Reading a nanobody's interface with a DUF4367 domain protein

The target here was a DUF4367 domain-containing protein from Fictibacillus, and the starting binder was a nanobody, a single antibody domain that grips mainly with three loops, CDR1 to CDR3. Nothing below was measured at the bench: the structures and the binding effects alike are computational predictions, and whether any of these designs really binds is unknown. Residues are numbered sequentially along each chain as shown.

Target sequence: MPVQFKKLKGEVKTEANTFTLTEVKQAFTDKDMKLTTGEMVSQFKLENVNQAAFNSVSKDQIYIYEFPTADERIRGSKLIEEQTQLIDIAHFPIYLEHKNILVIFMNYLPKTNELENKIRDALKSL

Starting binder sequence: EVQLQASGGGLVQAGGSLRLSCAASGRMVLRDSKAWFRQAPGKEREFVTAIPRSEPNMSYTDSVKGRFTISRDNAKNTVYLEMNSLKPEDTAVYYCATDAMAAHIHAWTNSPHHYWGQGTQVTVSS

Here is the predicted structure of the unmutated complex.
């Protein structure tokens, strides 16, 4: 399946490609994702970044991060990878990136792509 | 628009070697994960190997371990697949893939969200 992003035309709008945690949470709700508030593992936390943690009904962990820009998201993603490099993670975290938003999905049990696909669909709607 | 160009295929005798290249155009891909998949005639496309965007956590399907090596040349913005000790069973069209959202292409996924370029034919004669 091809990438669903539309090409941006040269427009002067400071808000065109940034989204808030509230908008991401609403997009998850719109996709009928049944999430409860979770706790973020300290090595995944970033200072001075709006961030939140959720659990799925399958006990997968979902962390969302709002960065000021896509460039800051790139730096943030790399910093998290560095901060978590030495901890013993039972399975590989999945980083999903969309504009200024990072979602880290930690699949607690071996599974199909169902929840990941819902997250991807929610992010595409933004 | 992302364009992936897989190249380097050809006809080779069993036991021989080939190096495939995957070059991307139209955006920065130095940090993007890449994967190689292959499709033999009449079979479904299958995962071969992947390299994540950071830290070497390469994965290989069992049938190619020890014979195939994935690598990245950041200076050339290119990912390579070194294929040694080729067998007739390796005959296939080889595709390289990337993903617009995922920083890591999953070893077990043939997701419709992956972005594919044109493949390159590898034919291994006995």

In the starting model, the nanobody sat across a surface made of two helical stretches and a strand of the target. CDR3 did most of the work. Its Met101 and Ala103 paired backbone to backbone with the target's Glu97 and Tyr95, and the Met101 side chain packed on His98, Arg120, Leu123 and Lys124. Asp99 formed a salt bridge with the target's Arg120, His104 packed on Phe92, His106 on Ile94, and His113 hydrogen-bonded to Asn117 and Lys124 while packing on Arg120. From CDR2, Arg53 made a salt bridge with the target's Glu97 and Ser54 a hydrogen bond to Glu81. Arg31 in CDR1 lay near the target's Arg73, a pairing of like charges.

The first design put isoleucine in place of Pro56 in CDR2. The proline had no steady contact with the target. This change was predicted to be stabilizing for binding, and the design became the new parent. In its model Ile56 packed on the target's Lys78, Glu81, Glu82 and Gln85. The likely gain was nonpolar bulk covering the carbon-rich parts of those long side chains, where the proline had covered nothing.

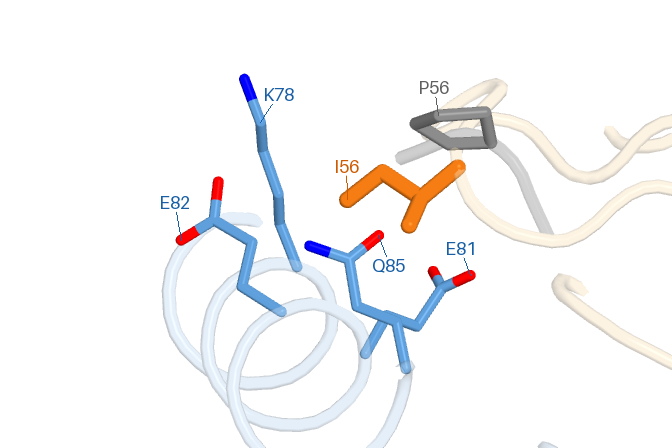
Isoleucine in place of the binder's Pro56, with the old side chain in gray, the new one in orange, and the target's Lys78, Glu81, Glu82 and Gln85 in blue. Dashes in these pictures mark polar contacts in a single prediction; only those that persist from model to model count as bonds in the text.

The next design placed leucine at Ala103 in CDR3. The alanine paired through its backbone with the target's Tyr95 and packed on Tyr95 and Glu97. The leucine variant was predicted to be a much weaker binder than the parent, which was kept. The model could not settle on a reliable placement, so there were no new contacts to read. Leucine is considerably larger than alanine, and the loop as it then stood may not have had room for it.

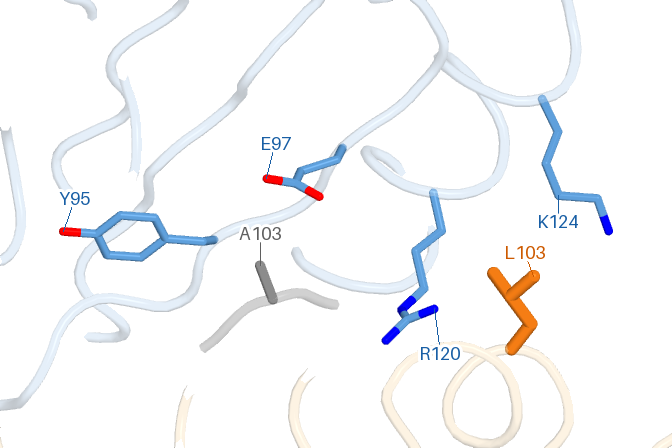
Leucine in place of the binder's Ala103, laid onto the earlier design's pose, with the target's Tyr95, Glu97, Arg120 and Lys124.

Three changes then came together: lysine in place of Arg53, tyrosine in place of Ile105 and threonine in place of Ser111. In the parent, Arg53 held its salt bridge to the target's Glu97 and packed on Ile74, despite sitting close to the like-charged Arg73. Ile105 and Ser111 had no steady contact. Together, the changes were expected to weaken the complex severely, and the parent stayed. No trustworthy pose emerged, and nothing in this design separates the effects of the three.

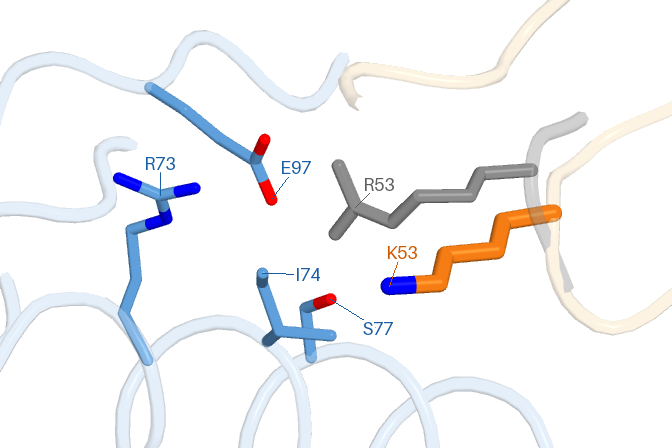
Lysine in place of the binder's Arg53, laid onto the earlier design's pose, with the target's Arg73, Ile74, Ser77 and Glu97.

Another triple change followed: leucine in place of Arg53, tyrosine in place of Asn57 and leucine in place of Asp99. Asn57 only grazed the target's Glu81 and Gln85, while Arg53 and Asp99 each carried a salt bridge, to Glu97 and Arg120 respectively. The combination was predicted to be strongly detrimental to binding the target, so the parent was unchanged. The interface could not be modelled with confidence. Leucine has no charge, so neither salt bridge could form, which probably contributed, though the share of each change is unknown.

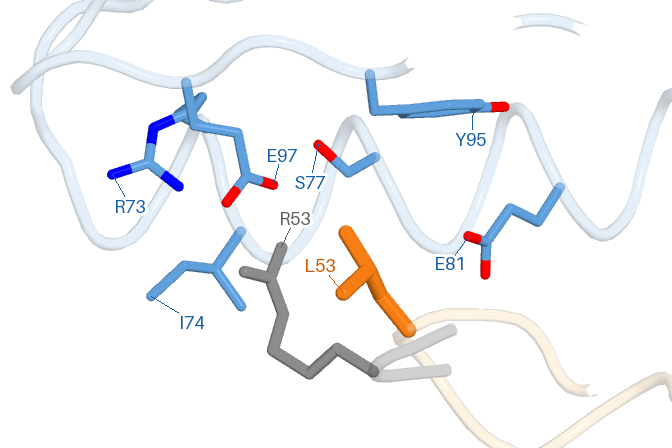
Leucine in place of the binder's Arg53, with the target's Arg73, Ile74, Ser77, Glu81, Tyr95 and Glu97.

The following design carried asparagine in place of Ser54, aspartate in place of Ile105 and lysine in place of His106. Ser54 hydrogen-bonded to the target's Glu81, His106 packed on Phe92, and Ile105 still had no steady partner. The prediction was strongly destabilizing for binding, and the parent was retained. The model gave no dependable view of the new side chains. Two new charges in CDR3 may have disturbed the loop, but the contacts do not show which change mattered.

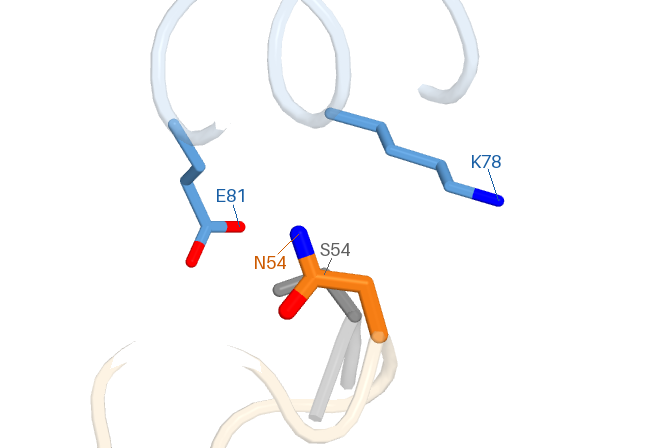
Asparagine in place of the binder's Ser54, laid onto the earlier design's pose, with the target's Lys78 and Glu81.

Next came tyrosine in place of Arg53, glutamate in place of His104 and tyrosine in place of His113. Arg53 had its usual contacts with Glu97 and Ile74. In the parent, His104 hydrogen-bonded to the target's Glu81 and packed on Tyr95, and His113 packed on Arg120. This variant was computed to be a far weaker binder than the parent, which was kept. Its pose, too, was left unresolved. A glutamate at 104 would bring negative charge towards the target's Glu81, and losing Arg53 removes the partner of Glu97. Either could have hurt.

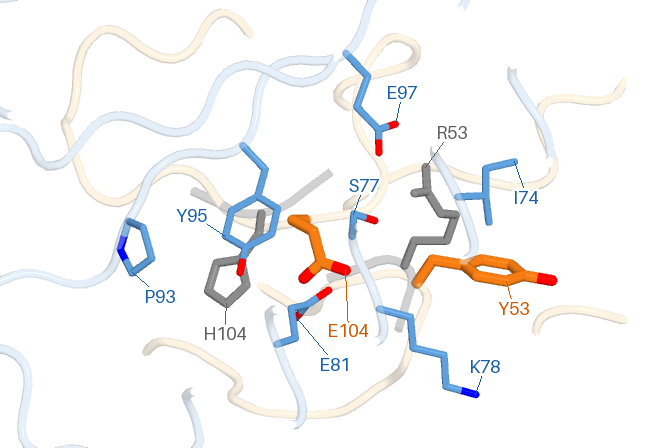
Glutamate in place of the binder's His104 and tyrosine in place of its Arg53, laid onto the earlier design's pose, with the target's Ile74, Ser77, Lys78, Glu81, Pro93, Tyr95 and Glu97.

A single change then put leucine in place of Asn57, the CDR2 residue that made only slight contact with the target's Glu81 and Gln85. It was expected to leave the complex with the target about as strong as before, and the parent was not replaced. Leu57 packed on Gln85. The modest nonpolar contact gained was probably offset by the loss of a polar side chain at a place that carried little of the binding either way.

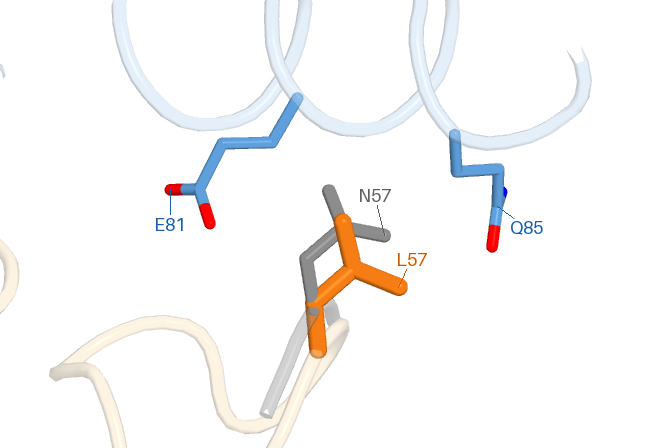
Leucine in place of the binder's Asn57, with the target's Glu81 and Gln85.

Lysine in place of Arg53 was next modelled alone. The arginine, as before, joined a salt bridge to Glu97 with packing on Ile74. On its own the change was predicted to be detrimental to binding, plainly though not drastically, and the parent stayed. Lys53 kept the salt bridge with the target's Glu97 and remained close to Arg73, but the packing on Ile74 was gone. Charge alone therefore does not seem to be enough here; the larger arginine probably helps by covering the neighbouring isoleucine as well.

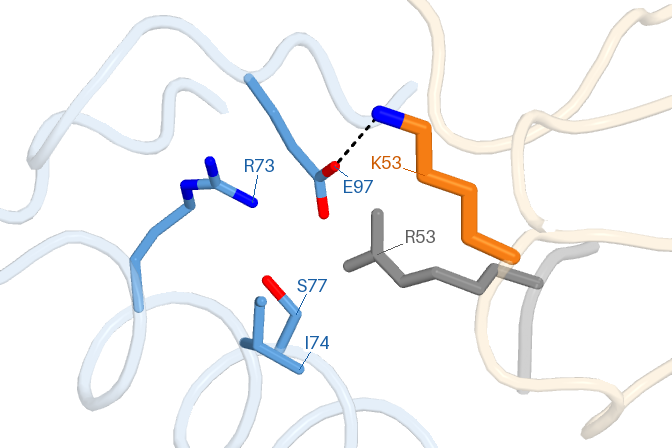
Lysine in place of the binder's Arg53, with the target's Arg73, Ile74, Ser77 and Glu97.

Another group of three put threonine in place of Ser54, threonine in place of Ile56 and phenylalanine in place of Ile105. Ser54 held its hydrogen bond to the target's Glu81, Ile56 packed on Lys78, Glu81, Glu82 and Gln85, and Ile105 touched nothing steadily. The design was predicted to be heavily destabilized in binding, and the parent was carried on. Again the model offered no firm pose. Threonine is smaller and more polar than isoleucine, so lost packing at 56 is one plausible factor among three.

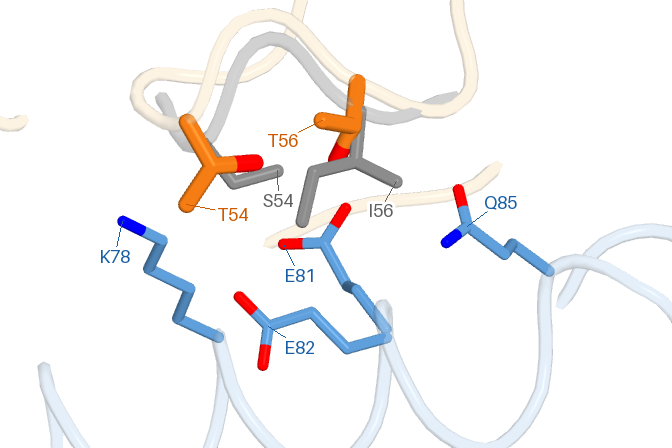
Threonine in place of the binder's Ile56 and of its Ser54, laid onto the earlier design's pose, with the target's Lys78, Glu81, Glu82 and Gln85.

The next design combined alanine in place of Arg31, leucine in place of Ala103 and lysine in place of Asn110. In the parent, Arg31 had no steady contact, Ala103 paired with and packed on the target's Tyr95 and also packed on Glu97, and Asn110 lightly touched Asn113. This variant was predicted to be a stronger binder than the parent, and it took over that role. Leu103 kept the backbone pairing with Tyr95 and packed on Tyr95 and Glu81; Lys110 packed on Asn113; Ala31 came lightly against Glu97. Ile56 lost its packing on Glu81. The same leucine had fared badly alone, so the gain seems to depend on its companions, but which of them mattered was not isolated.

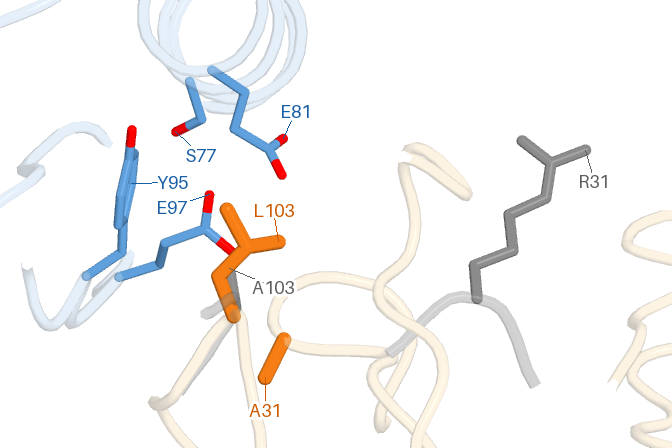
Leucine in place of the binder's Ala103 and alanine in place of its Arg31, with the target's Ser77, Glu81, Tyr95 and Glu97.

From this new parent, phenylalanine was put in place of Leu103, which packed on the target's Glu81 and Tyr95 and paired with Tyr95 through its backbone. The change was expected to weaken the complex greatly, and the parent remained. The phenylalanine could not be placed reliably. Its rigid, bulky ring may simply be harder to fit there than a flexible leucine.

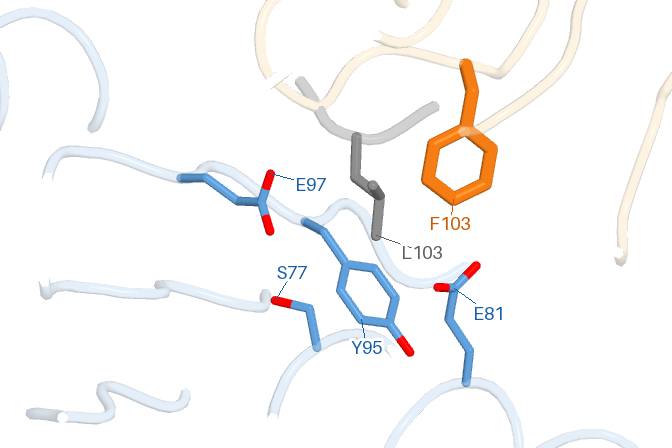
Phenylalanine in place of the binder's Leu103, laid onto the earlier design's pose, with the target's Ser77, Glu81, Tyr95 and Glu97.

Tyrosine then replaced Asp99, the CDR3 residue in a salt bridge with the target's Arg120. Applied by itself, this was predicted to be highly detrimental to binding, and the parent was kept. No confident arrangement was found. Tyrosine carries no negative charge to pair with the arginine, which is the likeliest explanation.

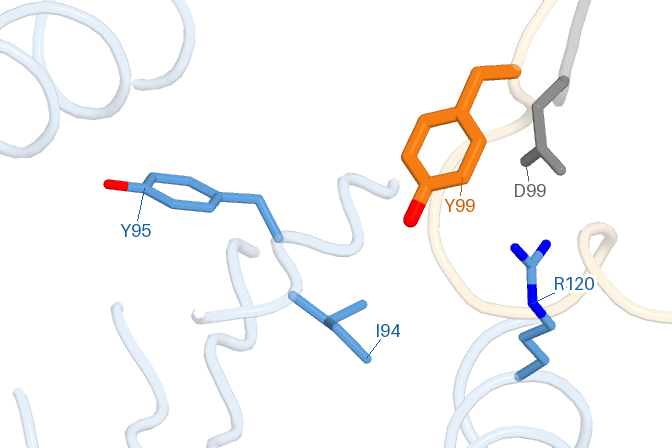
Tyrosine in place of the binder's Asp99, laid onto the earlier design's pose, with the target's Ile94, Tyr95 and Arg120.

Another single change set leucine in place of Ala102, which lay lightly against the target's Tyr95, Leu96 and Arg120. The result was computed to be a much weaker binder than the parent, which stayed in place. Here there was a pose to inspect, and it had shifted. Leu102 packed on the target's Phe92 and Leu109, but Met101 no longer packed on Lys124 and His113 lost its hydrogen bond to Asn117. The extra bulk probably pushed the loop out of its earlier position, costing more than the new nonpolar contacts returned.

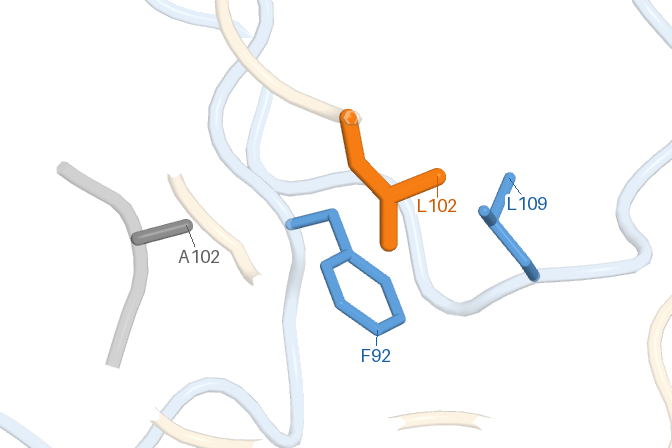
Leucine in place of the binder's Ala102, with the old binder laid onto the new pose and the target's Phe92 and Leu109 shown.

The design after that joined glutamine in place of Arg53, lysine in place of Ile56 and tyrosine in place of Asp99. Arg53 and Asp99 held their salt bridges to the target's Glu97 and Arg120, and Ile56 packed on Gln85. The set was predicted to be strongly destabilizing for binding, and the parent was unchanged. The contacts could not be modelled dependably. Both salt bridges lost a charged partner, and tyrosine at 99 had already been predicted to be harmful alone; the parts played by the other two changes stay open.

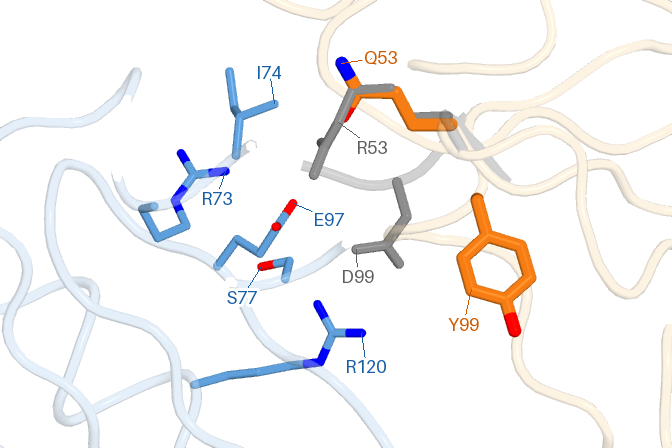
Tyrosine in place of the binder's Asp99 and glutamine in place of its Arg53, laid onto the earlier design's pose, with the target's Arg73, Ile74, Ser77, Glu97 and Arg120.

The last design had glutamate in place of Ala31, serine in place of Ala102 and alanine in place of Leu103. Ala31 sat lightly against the target's Glu97, Ala102 against Tyr95, Leu96 and Arg120, and Leu103 packed on Glu81 and Tyr95. The three together were expected to weaken the complex by a wide margin, so the parent stood. Ala103 kept its backbone pairing with Tyr95 but lost the packing. The Ser102 side chain hydrogen-bonded to the Tyr95 backbone, His106 gained packing on Ile94, and Glu31 only brushed Ile74. The lost leucine packing may have outweighed those gains, though the contacts do not fully explain so large a drop.

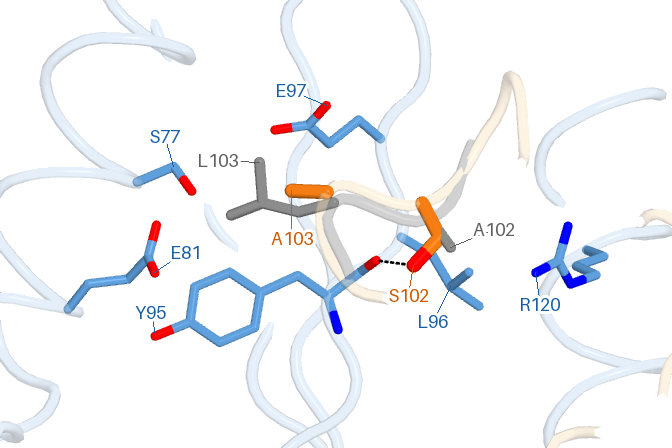
Alanine in place of the binder's Leu103 and serine in place of its Ala102, with the target's Ser77, Glu81, Tyr95, Leu96, Glu97 and Arg120.

The best design overall was therefore the parent that carried Ile56, Ala31, Leu103 and Lys110. It was predicted to bind far better than the starting nanobody, with moderate confidence in its modelled interface.

Final binder sequence: EVQLQASGGGLVQAGGSLRLSCAASGRMVLADSKAWFRQAPGKEREFVTAIPRSEINMSYTDSVKGRFTISRDNAKNTVYLEMNSLKPEDTAVYYCATDAMALHIHAWTKSPHHYWGQGTQVTVSS

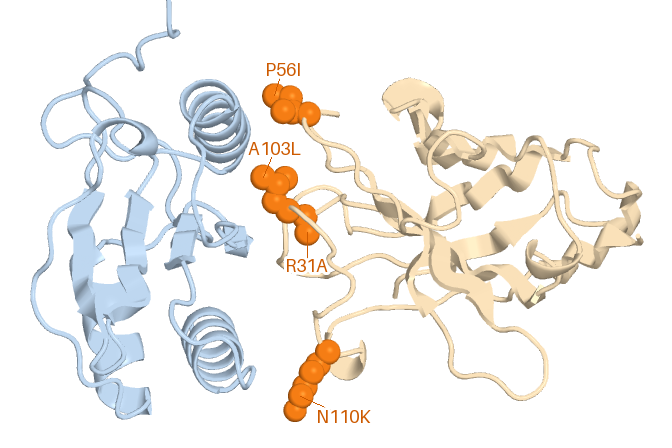
The whole final complex, with the target in pale blue, the binder in pale orange, and the side chains that differ from the start as orange spheres.

Taken together, the predictions favor a binder that matches this target's charges and fills its nonpolar patches without crowding CDR3. Position 99 wants a negative charge facing the target's Arg120; tyrosine alone was predicted to be very costly, and leucine appeared only in a failing group. Position 53 favors arginine, which both pairs with Glu97 and covers Ile74; lysine did only the first. Position 56 favors a nonpolar side chain such as isoleucine over proline, while threonine and lysine there were tried only in company. Position 103 favors leucine, but only in the setting that also had Ala31 and Lys110, and phenylalanine is best avoided. Position 102 should stay small, since leucine displaced the loop. Met101 was never changed, yet its backbone pairing with Glu97 and its broad packing suggest it is worth keeping. Ser54 and His104, both bonded to Glu81, and His113, near Asn117 and Arg120, look useful, but their replacements came only in groups, so that advice is tentative. Position 57 appears tolerant of asparagine or leucine and is a poor place to look for large gains.